The target is cytosine deaminase from Alistipes.

Target sequence: MPQLRKIASNLLWTPQGWVRHPLVGLAGDGSVRSVASCPEPDRLAFVEFRAGVLVPDFPVDFRAVFERFRAAPARPLDEWLPSVVTPGRGVLVLISGLDYDSLQPTAFTRIERL

Starting binder sequence: MSPENKELLRRARAANEELQIFMAKYGPGQKSPEGITAETFYEILDRFIYNLIKGEITPDRKARDKETLELAEKFLAQ

The predicted pose of the binder on its target:
């Protein structure tokens, strides 16, 4: 009962590897309390689906940090993320509008804090 | 990937590109006659695209997502 939100998405990045079809439980302070793989989130009550890639422990100045990624020569998101993520520090973000084949940004790629 | 799934992927990508342009112009909350918002279409089809690419789609989910794609295409054509 310490979890306030359950968020499902397509992908979650961690330093240990990708989690496909993640189901993330958030506490009231926005911290990630649980991560599981849930391929059928539509069958669950009280789950919010957000399309994209979840990234825990992203820098709190996420807009400025992400704009550096967009402004640099194109590279896959997972090649860049280790350079900016510090495990145990930061916020959960959703990165949406990526090209899933290349994991590179498109004109519509955006970031938001959850 | 099967020829059917390749075509569905092409259609879903095209629809989602149009939905992104549509949402930028008219807002994410614009609704189809069925009451589905542009944003909801986008999120469902984004998951469909991902699952098609990864080959992680059940026949039941595929059928539901094909129906959503058809509704989104109709919405965008009006």
């Amino acid at each position: 009962m310490p979890q306030l939100r359950k968020i499902a998405s397509n992908l979650l990045w961690t330093p240990q590897g990708w989690v496909r079809h993640p189901l993330v439980g958030l506490a009231g302070d926005g911290s990630v309390r649980s991560v599981a793989s849930c391929p059928e989130p539509d069958r669950l009550a009280f789950v919010e689906f957000r399309a994209g890639v979840l990234v825990p422990d992203f820098p709190v100045d996420f807009r400025a940090v992400f704009e550096r990624f967009r402004a640099a020569p194109a590279r896959p998101l997972d090649e860049w993320l280790p350079s900016v993520v510090t495990p145990g520090r930061g916020v959960l973000v959703l990165i949406s509008g990526l090209d899933y084949d290349s994991l590179q940004p498109t004109a519509f790629t955006r970031i938001e804090r959850l | 990937m099967s020829p059917e799934n390749k075509e569905l992927l092409r259609r879903a990508r095209a629809a989602n590109e149009e939905l992104q342009i549509f949402m930028a112009k008219y807002g994410p909350g614009q609704k189809s006659p069925e009451g589905i918002t542009a944003e909801t279409f986008y999120e469902i089809l984004d998951r469909f695209i991902y699952n098609l690419i990864k080959g992680e789609i059940t026949p039941d989910r595929k059928a539901r997502d094909k129906e959503t794609l058809e509704l989104a295409e109709k919405f965008l054509a009006q």

All structures here are models, and every effect on binding is a computed estimate that no experiment has tested.

What happens on changing the binder's aspartate 46 to serine, given that Asp46 hydrogen-bonds to the target's Asn10 and Tyr100 and lies against Ala51 and Tyr100? Predicted affinity falls sharply relative to the starting design, which remains the reference, the best design so far. No reliable bound arrangement emerges. Serine is shorter and uncharged, and probably cannot reach both hydrogen-bond partners.

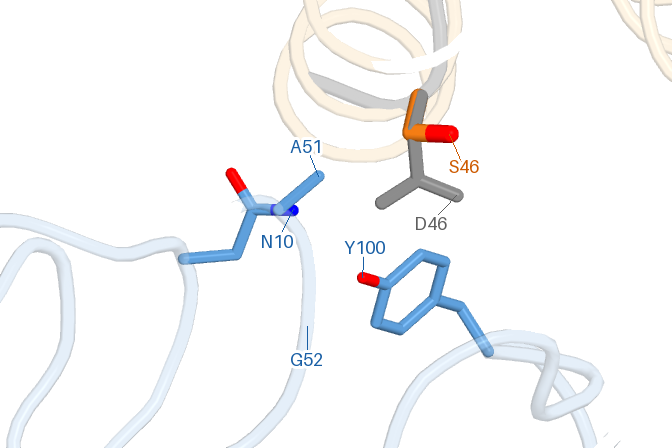
Aspartate 46 to serine, laid onto the earlier pose, with the old side chain gray, the new one orange and the target's Asn10, Ala51, Gly52 and Tyr100 blue. These views use one predicted model apiece and draw its polar contacts as dashes; the description keeps to bonds found in a majority of the models.

The binder's Arg47 forms a salt bridge with the target's Asp42 and rests on Phe49, so how does arginine 47 to serine fare? The change is predicted to destabilize the complex and is dropped. Ser47 keeps touching Phe49 and hydrogen-bonds to Asn10. The binder's Arg64 pairs with Asp42, and its Glu43 bonds to the target's Ala51 backbone, but these apparently do not replace the original bridge.

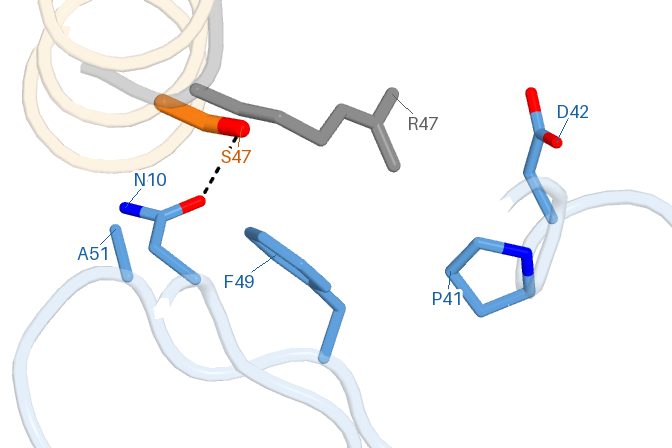
Arginine 47 to serine, near the target's Asn10, Asp42 and Phe49.

What about glutamine 20 to valine, where the binder's first helix leans on the target's Phe108? Predicted affinity falls steeply, and the reference stays. The model cannot place this variant convincingly. Short, branched valine may fail to reach the ring, and it also suits a helix less well.

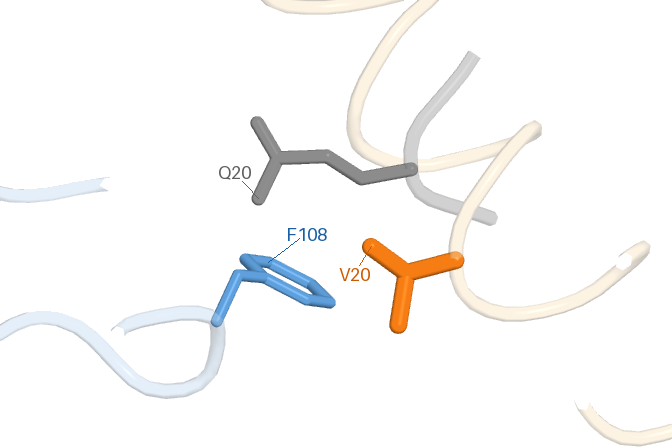
Glutamine 20 to valine, beside the target's Phe108.

The binder's Tyr50 nestles among the target's Asn10, Leu11, His21 and Tyr100. What follows from tyrosine 50 to alanine? This is predicted to destabilize the complex greatly and is discarded. No dependable pose remains, presumably because a methyl group leaves the ring's space empty.

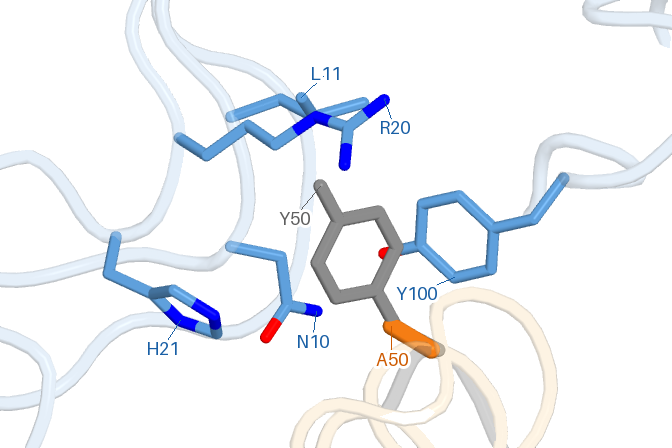
Tyrosine 50 to alanine, overlaid on the earlier pose among the target's Asn10, Leu11, His21 and Tyr100.

How does the complex respond to lysine 54 to glutamine, at a binder position close to the target's positively charged Arg20? Predicted affinity rises, and this variant becomes the reference. Gln54 hydrogen-bonds to Arg20, so a likely repulsion between like charges gives way to an attraction.

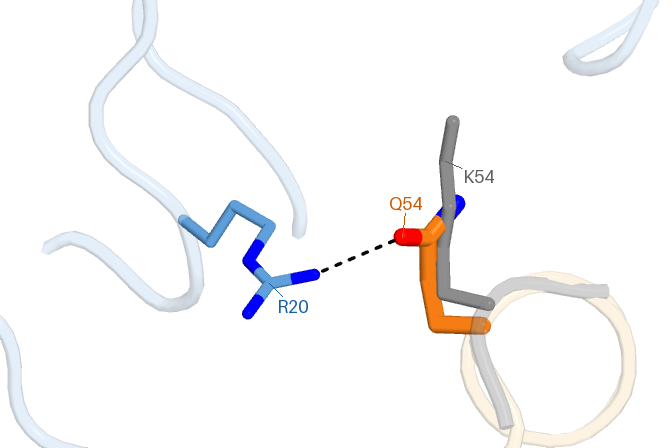
Lysine 54 to glutamine, next to the target's Arg20.

In a binder loop, Glu56 makes a salt bridge with that same Arg20 and a hydrogen bond with the target's His21. What does glutamate 56 to lysine do? It is predicted to destabilize the complex severely, so Glu56 stays. The binder has no trustworthy placement, probably because the reversal both breaks the bridge and sets a positive charge against Arg20.

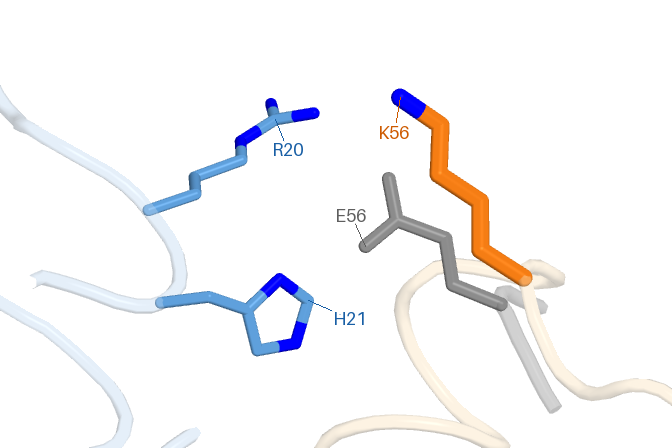
Glutamate 56 to lysine, with the target's Arg20 and His21.

The binder's Ile21 sits against the target's Phe108. What is the effect of isoleucine 21 to valine? Predicted affinity holds about level, and the reference is unchanged. Val21 still meets the ring, suggesting that the extra carbon adds little.

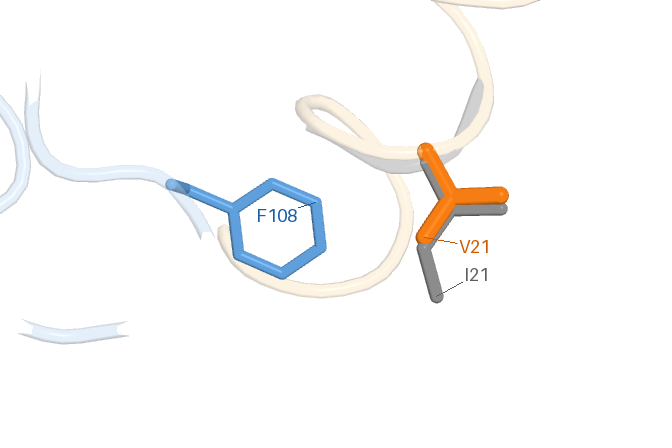
Isoleucine 21 to valine, beside the target's Phe108.

And isoleucine 21 to tyrosine, at the same contact with the target's Phe108? Again predicted affinity hardly moves, and Ile21 stays. Tyr21 also lies against Phe108, so this contact seems tolerant of side-chain size.

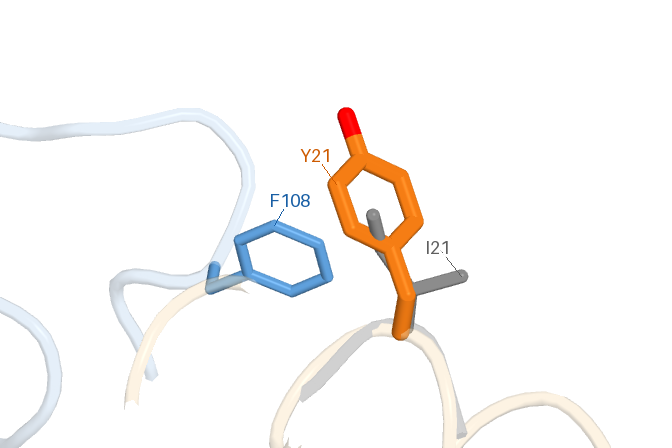
Isoleucine 21 to tyrosine, beside the target's Phe108.

The binder's Ile53 only grazes the target's Tyr100 and Asp101 in the reference. What comes of isoleucine 53 to tyrosine? A large fall in predicted affinity rules it out. Tyr53 presses against Asp101 and hydrogen-bonds to it, but the binder's Arg13 loses its salt bridge to Asp101, and its Glu56 loses both Arg20 and His21. The bulky ring may shift the binder, costing more than it gains.

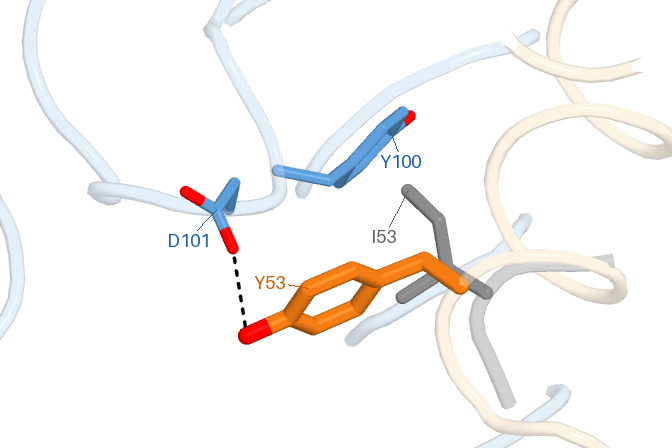
Isoleucine 53 to tyrosine, near the target's Tyr100 and Asp101.

What of glutamate 17 to histidine, where the binder just brushes the target's Phe108? The predicted stability of the complex is about the same, and the change is not kept. His17 is equally marginal, probably too peripheral to matter.

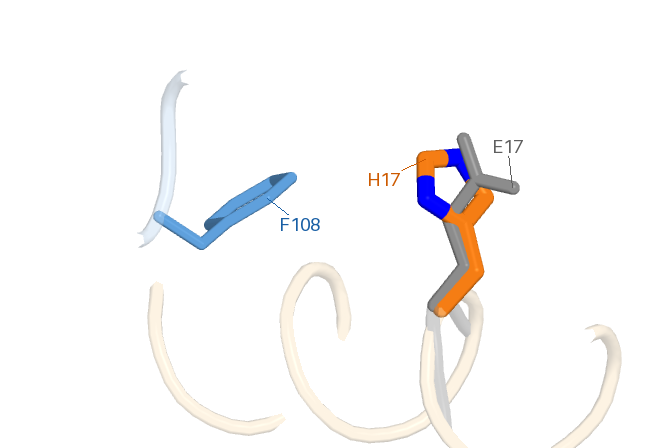
Glutamate 17 to histidine, near the target's Phe108.

Back among the target's Asn10, Leu11, His21 and Tyr100, how does the binder's tyrosine 50 to phenylalanine turn out? This step is predicted to stabilize the complex and gives a new reference. Phe50 keeps the same neighbors. Together with the alanine result, this suggests that the ring does the work, while the hydroxyl may be costly to bury without a steady partner.

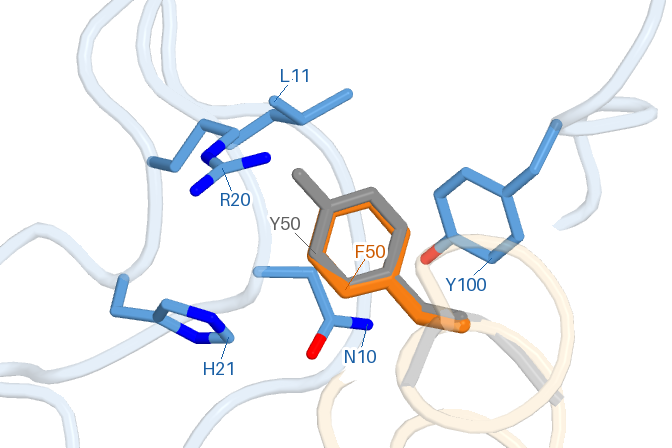
Tyrosine 50 to phenylalanine, among the target's Asn10, Leu11, His21 and Tyr100.

The binder's Asn51 has only a glancing contact with the target's His21. Does asparagine 51 to glutamine alter anything? Predicted affinity is essentially unchanged, as is the reference. Gln51 makes no lasting contact with the target, so the original touch probably contributes little.

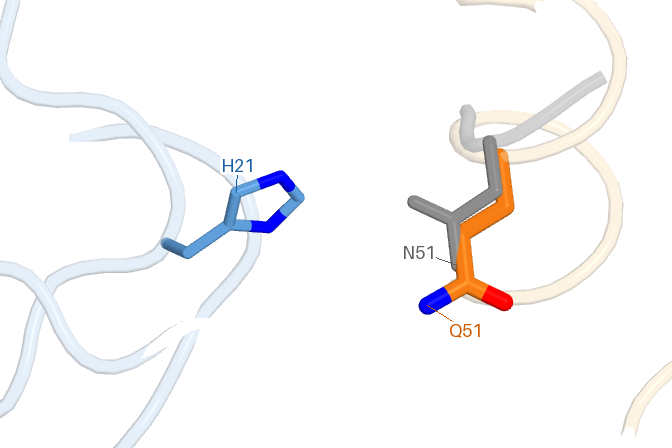
Asparagine 51 to glutamine, near the target's His21.

With Gln54 and Phe50 now in the binder, what does arginine 47 to serine do, where Arg47 still engages the target's Asp42 and Phe49? Predicted affinity falls a long way, and Arg47 is retained. As before, Ser47 meets Asn10 and Phe49, and the binder's Arg64 takes up Asp42. This time the binder's Ile21 also leaves Phe108, and its Tyr42 loses a hydrogen bond to the target's Gly97 backbone. Arg47 may help position the whole binder.

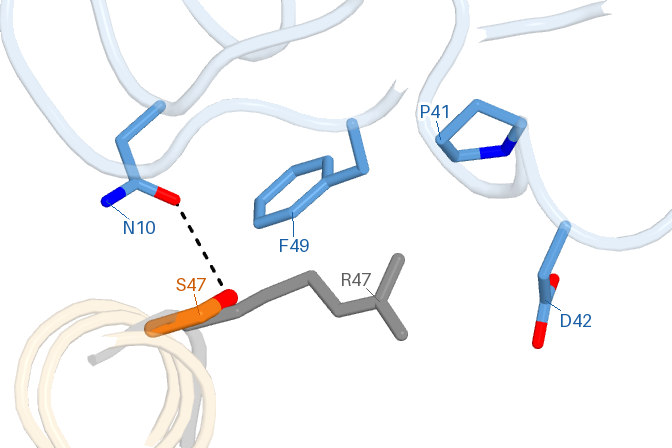
Arginine 47 to serine in the updated binder, with the target's Asn10, Asp42 and Phe49.

How does isoleucine 49 to methionine fare, at a binder position that skims the target's Tyr100? The change is predicted to destabilize the complex and is set aside. Met49 has no consistent target contact. The binder's Arg13 gains a salt bridge to Asp99 and its Ile53 settles against Tyr100 and Asp101, but its Tyr42 lets go of the Gly97 backbone. These mixed shifts do not clearly explain the result.

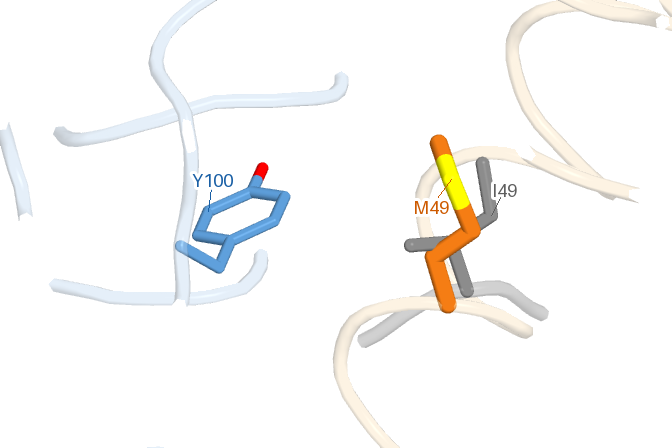
Isoleucine 49 to methionine, near the target's Tyr100.

The binder's Glu43 touches the target's Arg50 and Ala51, with a salt bridge to the former and a hydrogen bond to the latter's backbone. What follows from glutamate 43 to asparagine? Predicted affinity rises, and the change joins the reference. Asn43 gives up the bridge, keeps the backbone bond and fits against Phe49 and Ala51. A compact, neutral amide may suit this strand edge better than a longer, charged side chain.

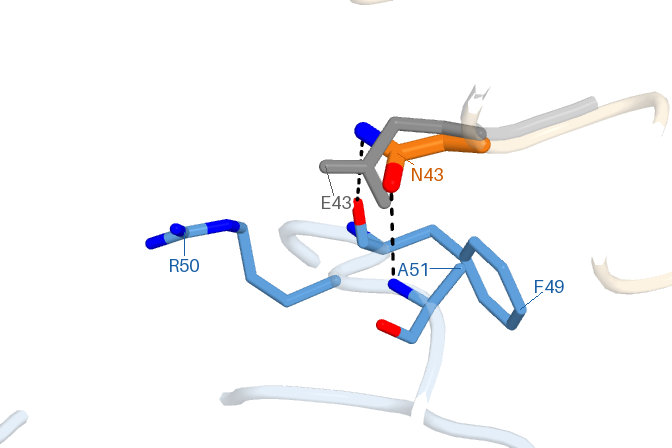
Glutamate 43 to asparagine, with the target's Phe49, Arg50 and Ala51.

What happens when isoleucine 21 to valine is combined with leucine 45 to alanine, where the binder's Ile21 meets the target's Phe108 and its Leu45 has no stable target contact? The pair is predicted to stabilize the complex, and both changes are kept. Val21 stays on Phe108, Ala45 remains out of contact, and the binder's Glu39 gains a salt bridge to the target's Arg50. Valine alone made little difference in an earlier reference, but alanine is never tried alone, so neither can be given the credit.

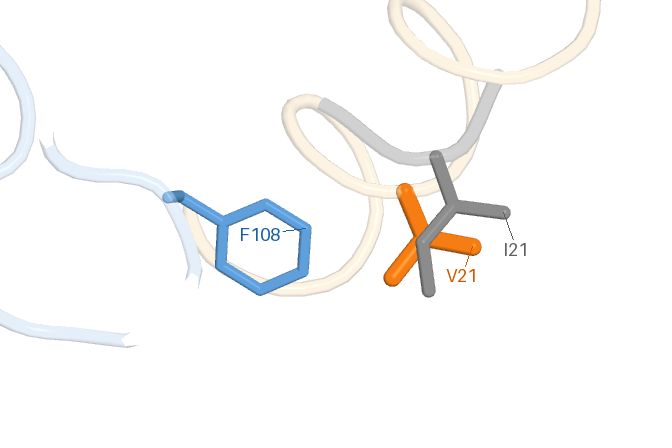
Isoleucine 21 to valine, one of the paired changes, beside the target's Phe108.

This design, carrying Val21, Asn43, Ala45, Phe50 and Gln54, is the best overall, with a confidently modeled interface and a predicted affinity far above that of the start.

Final binder sequence: MSPENKELLRRARAANEELQVFMAKYGPGQKSPEGITAETFYNIADRFIFNLIQGEITPDRKARDKETLELAEKFLAQ

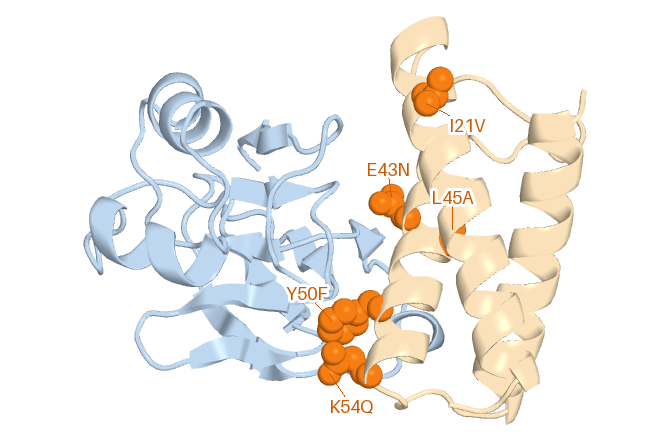
The final complex, with the target pale blue, the binder pale orange and the side chains that differ from the start as orange spheres.

Against this target, the predictions favor a second helix carrying Asp46 to hydrogen-bond with the target's Asn10 and Tyr100, Arg47 to pair with Asp42, and a phenylalanine ring at 50 to fill the space by Leu11 and His21. A small amide at binder position 43 suits the backbone of the target's Phe49 and Ala51. Facing the target's Arg20, the models prefer an acid at 56 and neutral glutamine at 54, although the latter's hydrogen bond is not evident in the final model.

In the binder's first helix, Gln20 is favored for lying against the target's Phe108, and it also bonds to Arg110 in the final model, while position 21 accepts valine, isoleucine or tyrosine. The binder's Arg13, Glu39 and Arg61 add salt bridges to the target's Asp101, Arg50 and Asp42 respectively, and its Tyr42 holds the Gly97 backbone, though none of these binder positions is varied.

The predictions disfavor short replacements at binder positions 20, 46, 47 and 50, positive charge near the target's Arg20, a bulky ring at binder position 53 and methionine at 49.